# Design review of a minibinder against a MADF domain-containing protein

Target sequence: MELNGKQVLVLIDLYQERRLLWDSSDSQHKLKNQRHDSLTEIAVSFEVDKNEIERKWKNFTSHFWREKKKEAETKRTWSGADEPYVSKWFAYQPINFLGDKNKPSKTQDSTKRK

Starting binder sequence: SLEEEKARLTIEANSLLIRALDAIDEGSPEVYTIISRIRSIIRRLEELGDEEAAGRLMKKLSVVGMEKAEKEAQ

Structure prediction before any mutation:
């Protein structure tokens, strides 16, 4: 399956909408049936096999973490370089939720009852 | 059931979004029919009370509309 750049952005957006697929703190993250159903919805939309969607996502997440590592390394330069690394990958900003948002503000509060 | 109808409409609308992007690349006039169909699905989801699904689809549709306008300006 070959996707144009805008279709790649649709795929990323469909994953973002389904927190259980990417947020390891989500209560459904390890539930095989729930993951299967969510991935199937995406795969049906793209008219491809679920395994193909997972393969593309794995490639995108690997690419994201490589770009994120480059960014982090330039922020730690002891020389105080004025030109930090900025990713040129068009999907970096759309997929950045993998690195920035991992705290829901609501139901993880342990003060409710011990 | 109502929940099954909402899910089916959302899947159809997302599939149509993907097809619309192909139609834009190909210069096919089908893009106009596809966009009209997506808008019909969005209205149906609003009628069924699924404002969140409708809003998400409206956002994606606006991106498709911008892509279509950009392609036509070339």
């Amino acid at each position: 399956m070959e996707l144009n750049g805008k279709q790649v952005l649709v795929l990323i957006d469909l994953y973002q909408e389904r927190r259980l697929l990417w947020d390891s703190s989500d209560s459904q993250h390890k539930l095989k049936n729930q993951r299967h159903d969510s991935l199937t919805e995406i795969a049906v939309s793209f008219e491809v096999d679920k395994n193909e969607i997972e393969r593309k996502w794995k490639n995108f997440t690997s690419h994201f973490w490589r770009e994120k590592k480059k960014e982090a390394e330039t922020k730690r330069t002891w020389s105080g370089a004025d030109e930090p690394y900025v990713s040129k990958w068009f999907a970096y900003q759309p997929i950045n939720f993998l690195g920035d948002k991992n705290k829901p503000s609501k139901t993880q509060d342990s003060t409710k009852r011990k | 059931s109502l929940e099954e109808e909402k899910a089916r409409l959302t899947i159809e609308a997302n599939s149509l979004l993907i097809r619309a992007l192909d139609a834009i690349d190909e210069g096919s006039p089908e893009v106009y029919t596809i966009i009209s169909r997506i808008r019909s699905i969005i209205r149906r989801l609003e009628e069924l009370g699924d404002e969140e699904a409708a809003g998400r689809l409206m956002k994606k549709l606006s991106v498709v509309g911008m892509e279509k306008a950009e392609k036509e300006a070339q």

The target was a MADF domain-containing protein from ladybird beetles (Coccinellidae), possibly a single domain of it, and the binder was a helical design of 74 residues. Every structure described here, and every gain, loss or tie in binding, was computed rather than measured.

The site lay mostly on target helices. Along binder helix 1, I11 rested against target E41 and V44, S15 against S45, I18 against Q7, S45 and F46, and L21 against K6 and Q7. Binder D22 and D25 hydrogen-bonded to target Q7 and N4, respectively. From binder helix 3, R56 touched target E17, K60 formed salt bridges with D13 and E17, and E67 lay against K6.

## I11K

Following I11K in helix 1, the binder was predicted to bind much more weakly. Isoleucine had covered target E41 and V44, whereas the lysine variant could not be placed reliably on the target. A charged, flexible side chain probably made a poor substitute for a hydrophobic one beside V44. The starting sequence remained the working design.

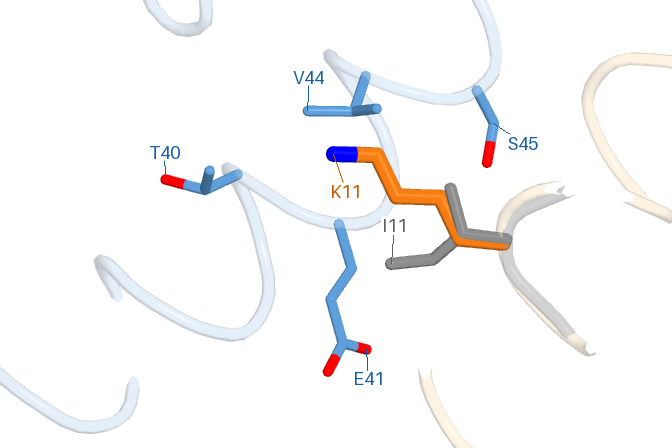
I11K laid onto the earlier pose near target T40, E41, V44 and S45, with the old side chain gray, the new one orange and target residues blue. These views use one predicted model apiece and draw its polar contacts as dashes; the text follows the consensus of the predictions, so the two can differ.

## I18E

With I18E, also in helix 1, predicted binding went down sharply. Isoleucine had nestled against target Q7, S45 and F46, with its backbone hydrogen-bonded to Q7. No dependable binding arrangement emerged for glutamate, plausibly because burying a carboxylate beside a phenylalanine ring is costly. The change was dropped.

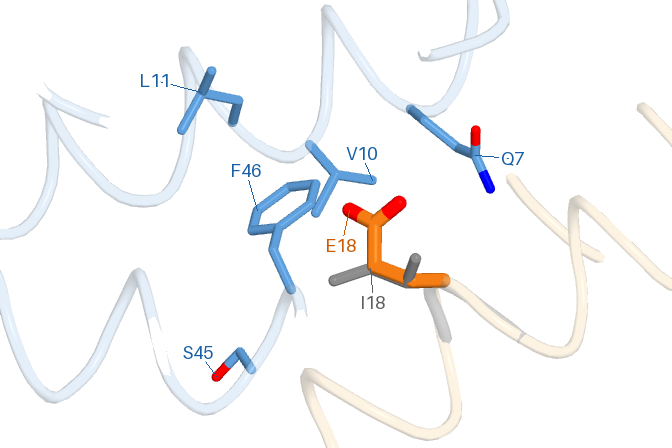
I18E laid onto the earlier pose near target Q7, V10, S45 and F46.

## A7R and K60R

The computed verdict on A7R with K60R was a greatly improved binder. In helix 1, alanine had made no consistent contact, while R7 reached target E41 and formed a salt bridge. In helix 3, R60 kept lysine's salt bridges to target D13 and E17, though not its close packing against D13. Elsewhere, binder R56 gained a salt bridge to E17, and binder S15 a hydrogen bond to the backbone of S45.

Better pairing with the target's acidic residues was a likely reason, but neither change was tested alone. Both entered the working design.

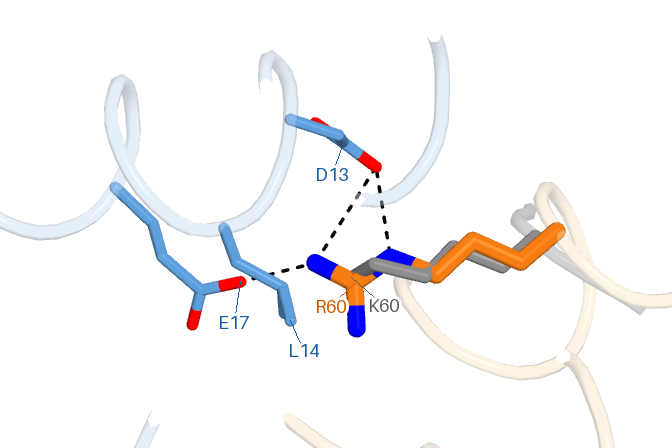
K60R beside target D13, L14 and E17.

## D22T

Next to the working design, the D22T variant was predicted to bind better. Both aspartate and threonine hydrogen-bonded to target Q7 from this helix 1 position, so the contacts did not explain the gain. They did show that a neutral hydroxyl could serve as the glutamine's partner. T22 was carried forward.

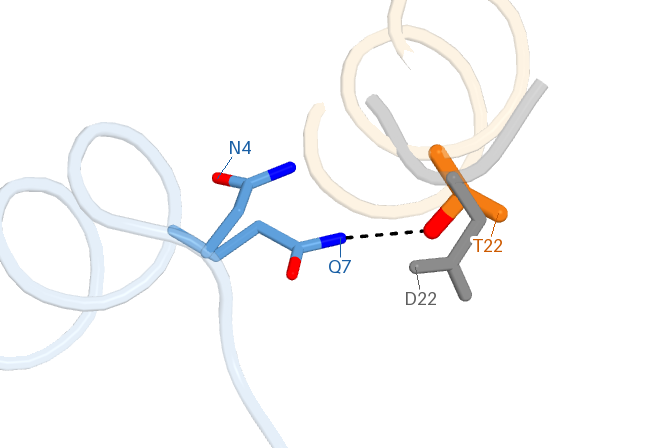
D22T beside target N4 and Q7.

## R56Y

Following R56Y in helix 3, modelled binding was far weaker. Tyrosine still lay against target E17 but could not replace arginine's salt bridge, and binder R60 lost its own bridge to E17 too. This suggested that the acidic patch needed an opposing charge as well as contact. R56 stayed.

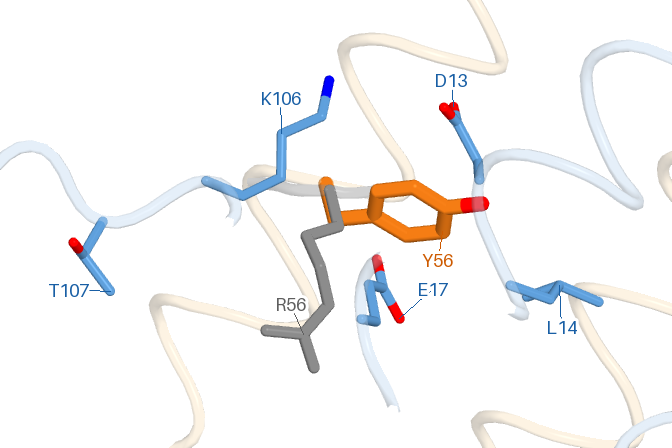
R56Y with target D13, L14, E17, K106 and T107.

## L21P

With L21P in helix 1, expected binding fell steeply. Leucine had contacted target K6 and Q7 and made a backbone hydrogen bond to N4; proline retained only the K6 contact. The hydrogen bonds from binder T22 to Q7 and from D25 to N4 also vanished, although binder R60 gained packing against D13. Proline lacks the amide hydrogen that a helix relies on, so it probably distorted this stretch. The change was discarded.

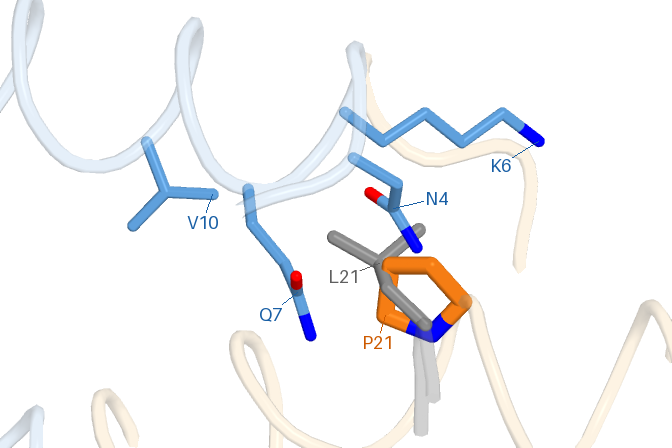
L21P beside target N4, K6, Q7 and V10.

## R56K

For the R56K variant, the predicted verdict was a roughly equivalent binder. Lysine preserved both the packing and the salt bridge with target E17, and binder N14 came into contact with target L14. Set beside the tyrosine result, this pointed to positive charge as the important property at position 56. The working design kept arginine.

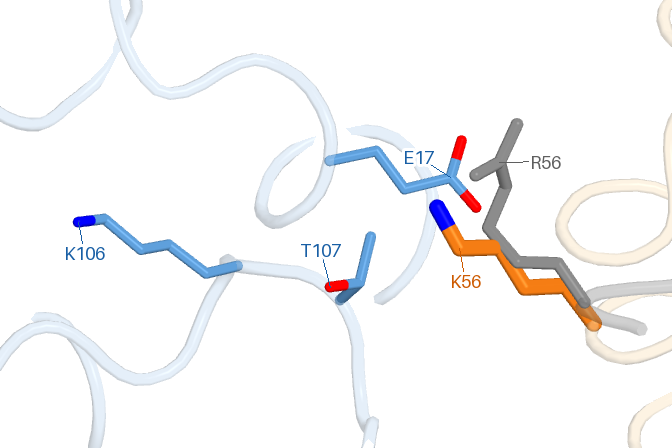
R56K with target E17, K106 and T107.

## I18K

Compared with the working design, the I18K variant was expected to bind far worse. Lysine kept the contacts with target Q7 and F46 and even hydrogen-bonded to the F46 backbone, but lost touch with S45. Binder N14 again met target L14. The new contacts apparently could not pay for drawing a charge out of water into a partly hydrophobic spot. Charges of both signs had now fared badly here, and I18 remained.

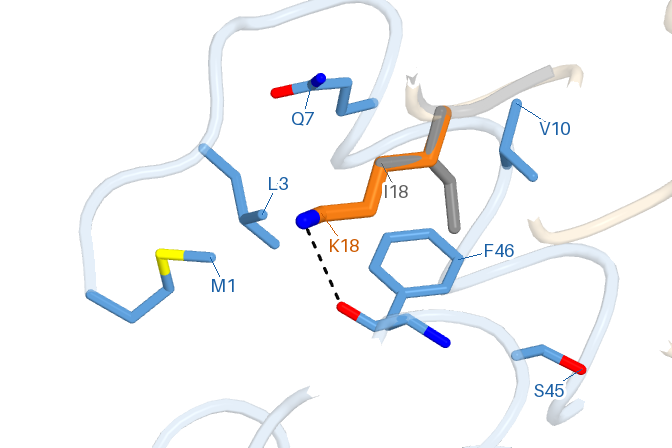
I18K among target residues including Q7, V10, S45 and F46.

## R7H

Following R7H, the binder was predicted to bind more weakly. Histidine still touched target E41, but a hydrogen bond replaced the salt bridge, and binder I18 lost contact with target S45. Being shorter and mostly uncharged at neutral pH, histidine was probably a poorer partner for glutamate. It was not adopted.

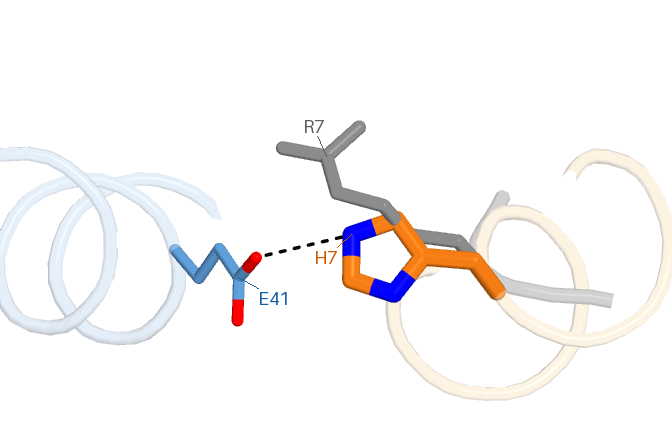
R7H beside target E41.

## R7K

With R7K, computed binding stayed about where it was. Like arginine, lysine lay along target E41 and formed a salt bridge with it, supporting the inference that a long, positive side chain suited this position. R7 was retained.

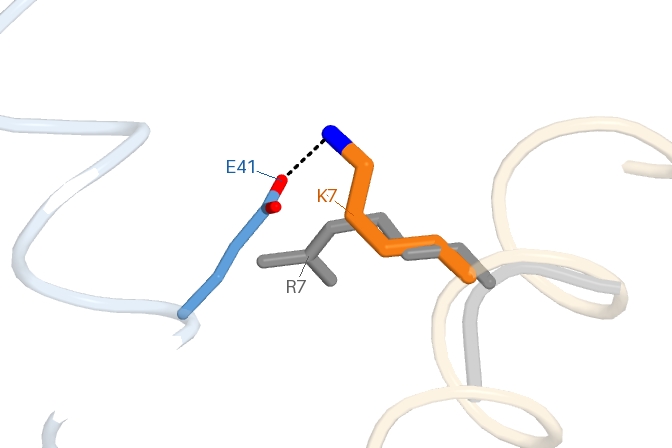
R7K beside target E41.

## S15G

The modelled verdict on S15G in helix 1 was an improved binder. Serine had rested on target S45 and hydrogen-bonded to its backbone and to E47, whereas glycine only grazed S45. Binder I11 gained a backbone hydrogen bond with S45 and N14 gained contact with L14, while I18 lost its S45 contact.

Glycine usually costs helix stability, but here removing the side chain may have let the helix settle more favorably against the target. G15 joined the working design.

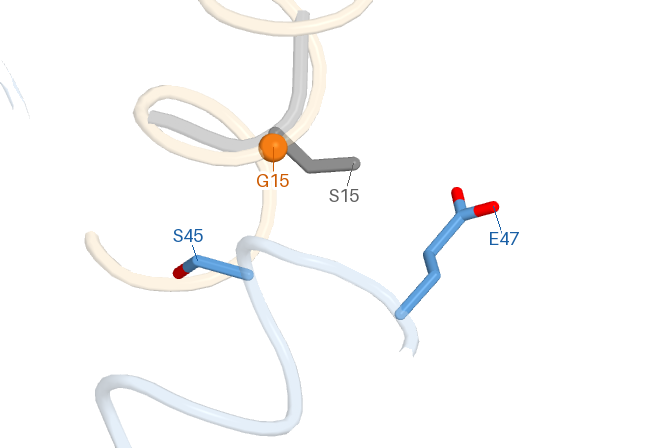
S15G beside target S45 and E47.

## E4A

Next to the working design, the E4A variant was predicted to bind about equally well. Neither residue made a lasting target contact from this position near the binder's N terminus, which fitted the neutral result. E4 was left in place.

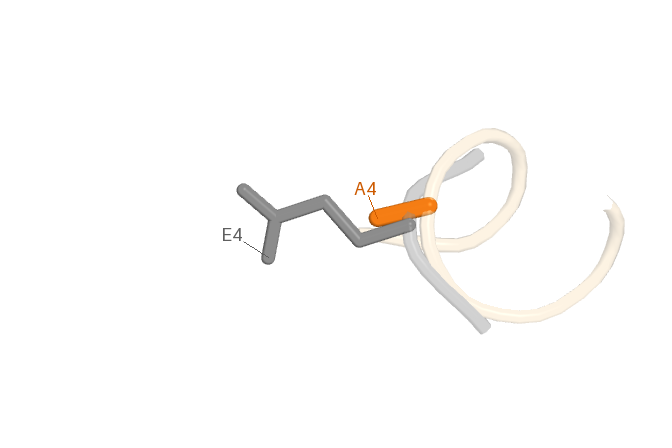
E4A, with no target residue near enough to be drawn.

## I11L and I18T

Following I11L and I18T together, predicted binding was much weaker. Binder I11 had contacted target E41, V44 and S45, and I18 had contacted Q7, V10 and F46; the variant had no trustworthy placement. Leucine altered the side chain's branching and threonine was smaller and more polar, so either or both could have spoiled the fit. Both isoleucines stayed.

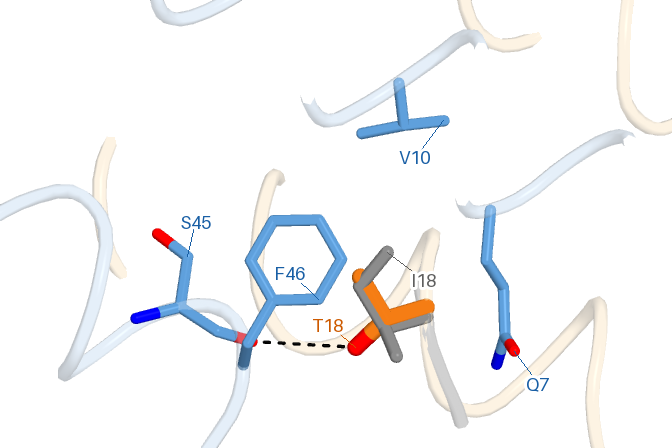
I18T with target Q7, V10, S45 and F46.

## L21V

With L21V, modelled binding went down. Valine kept leucine's contacts with target K6 and Q7 and also touched N4, so the contacts alone did not account for the loss. Its shorter reach or weaker preference for helices may have contributed. L21 was kept.

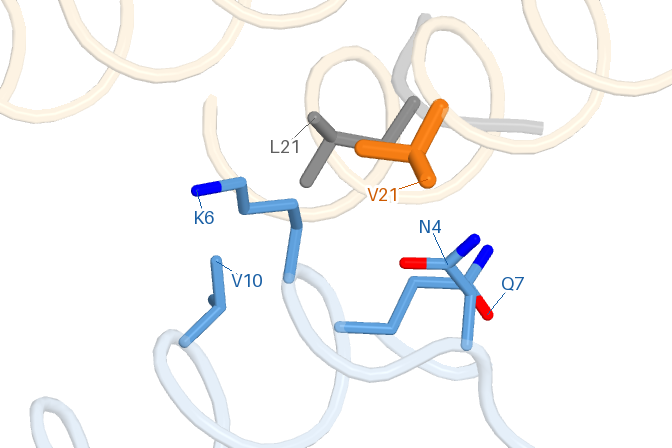
L21V beside target N4, K6, Q7 and V10.

## I18L and R56Y

For I18L with R56Y, the computed verdict was a severely impaired binder. Leucine preserved the contacts with target Q7, V10 and F46 and added S45. Tyrosine gave up the E17 salt bridge and merely brushed target D13, L14 and E17. Binder R60 also lost its bridge to E17, and N14 its contact with L14.

R56Y had already been damaging by itself in an earlier design, making it the likelier cause and leaving the effect of I18L unresolved. Neither change was carried forward.

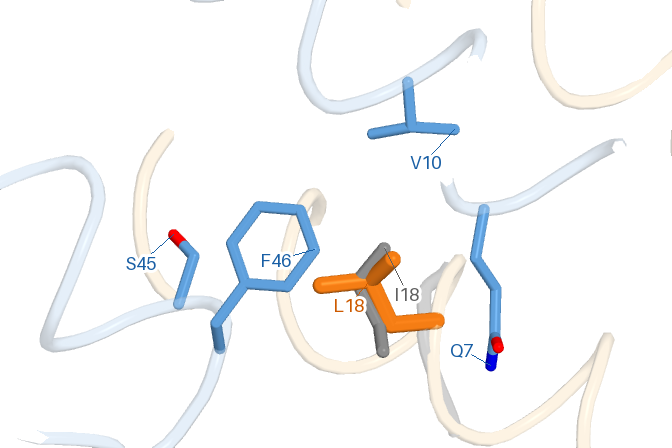
I18L with target Q7, V10, S45 and F46.

## M66A

Compared with the working design, the M66A variant was expected to bind about as well. Neither methionine nor alanine consistently reached the target from this helix 3 position, and M66 remained.

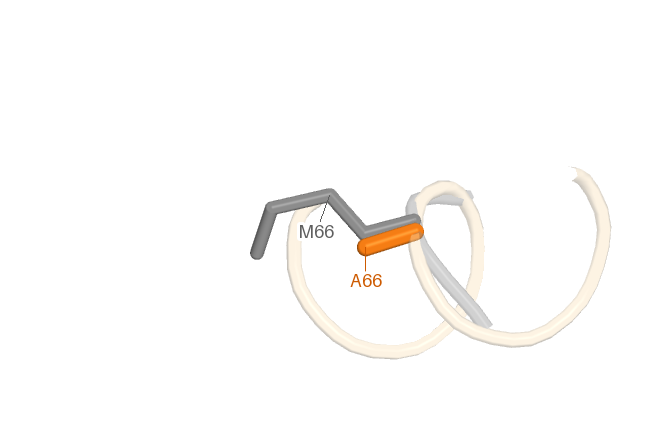
M66A, with no target residue near enough to be drawn.

## The design with A7R, S15G, D22T and K60R

The best design carried A7R, S15G, D22T and K60R. It was predicted to bind far better than the start, and its interface was modelled with confidence.

Final binder sequence: SLEEEKRRLTIEANGLLIRALTAIDEGSPEVYTIISRIRSIIRRLEELGDEEAAGRLMKRLSVVGMEKAEKEAQ

In the final model, binder R19 formed a salt bridge with target E47, and binder V63 joined E67 against target K6. R7 still lay against target E41, although the salt bridge seen earlier did not appear.

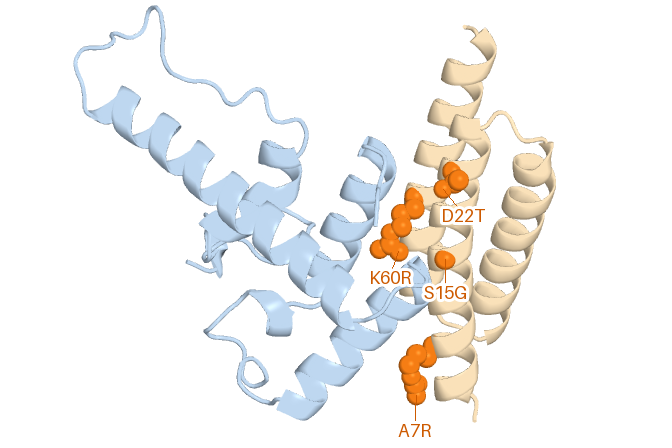
The whole final complex, with the target pale blue, the binder pale orange and side chains that differ from the start as orange spheres.

## What this target wants from a binder

The predictions favored a hydrophobic face on binder helix 1: I11 against target E41 and V44, I18 against Q7, V10 and F46, and L21 against K6 and Q7. They also preferred glycine over serine at position 15, facing target S45, and threonine over aspartate at position 22, hydrogen-bonded to Q7.

Around that face, they favored long, positive side chains: at binder position 7 for target E41, at 56 for E17, and at 60 for D13 and E17. Arginine and lysine served about equally at 7 and 56, while the separate value of arginine at 60 was not established. Positions 4 and 66 tolerated alanine.

The predictions argued against lysine at 11, either charge at 18, proline or valine at 21, histidine at 7, tyrosine at 56, and the pairing of I11L with I18T.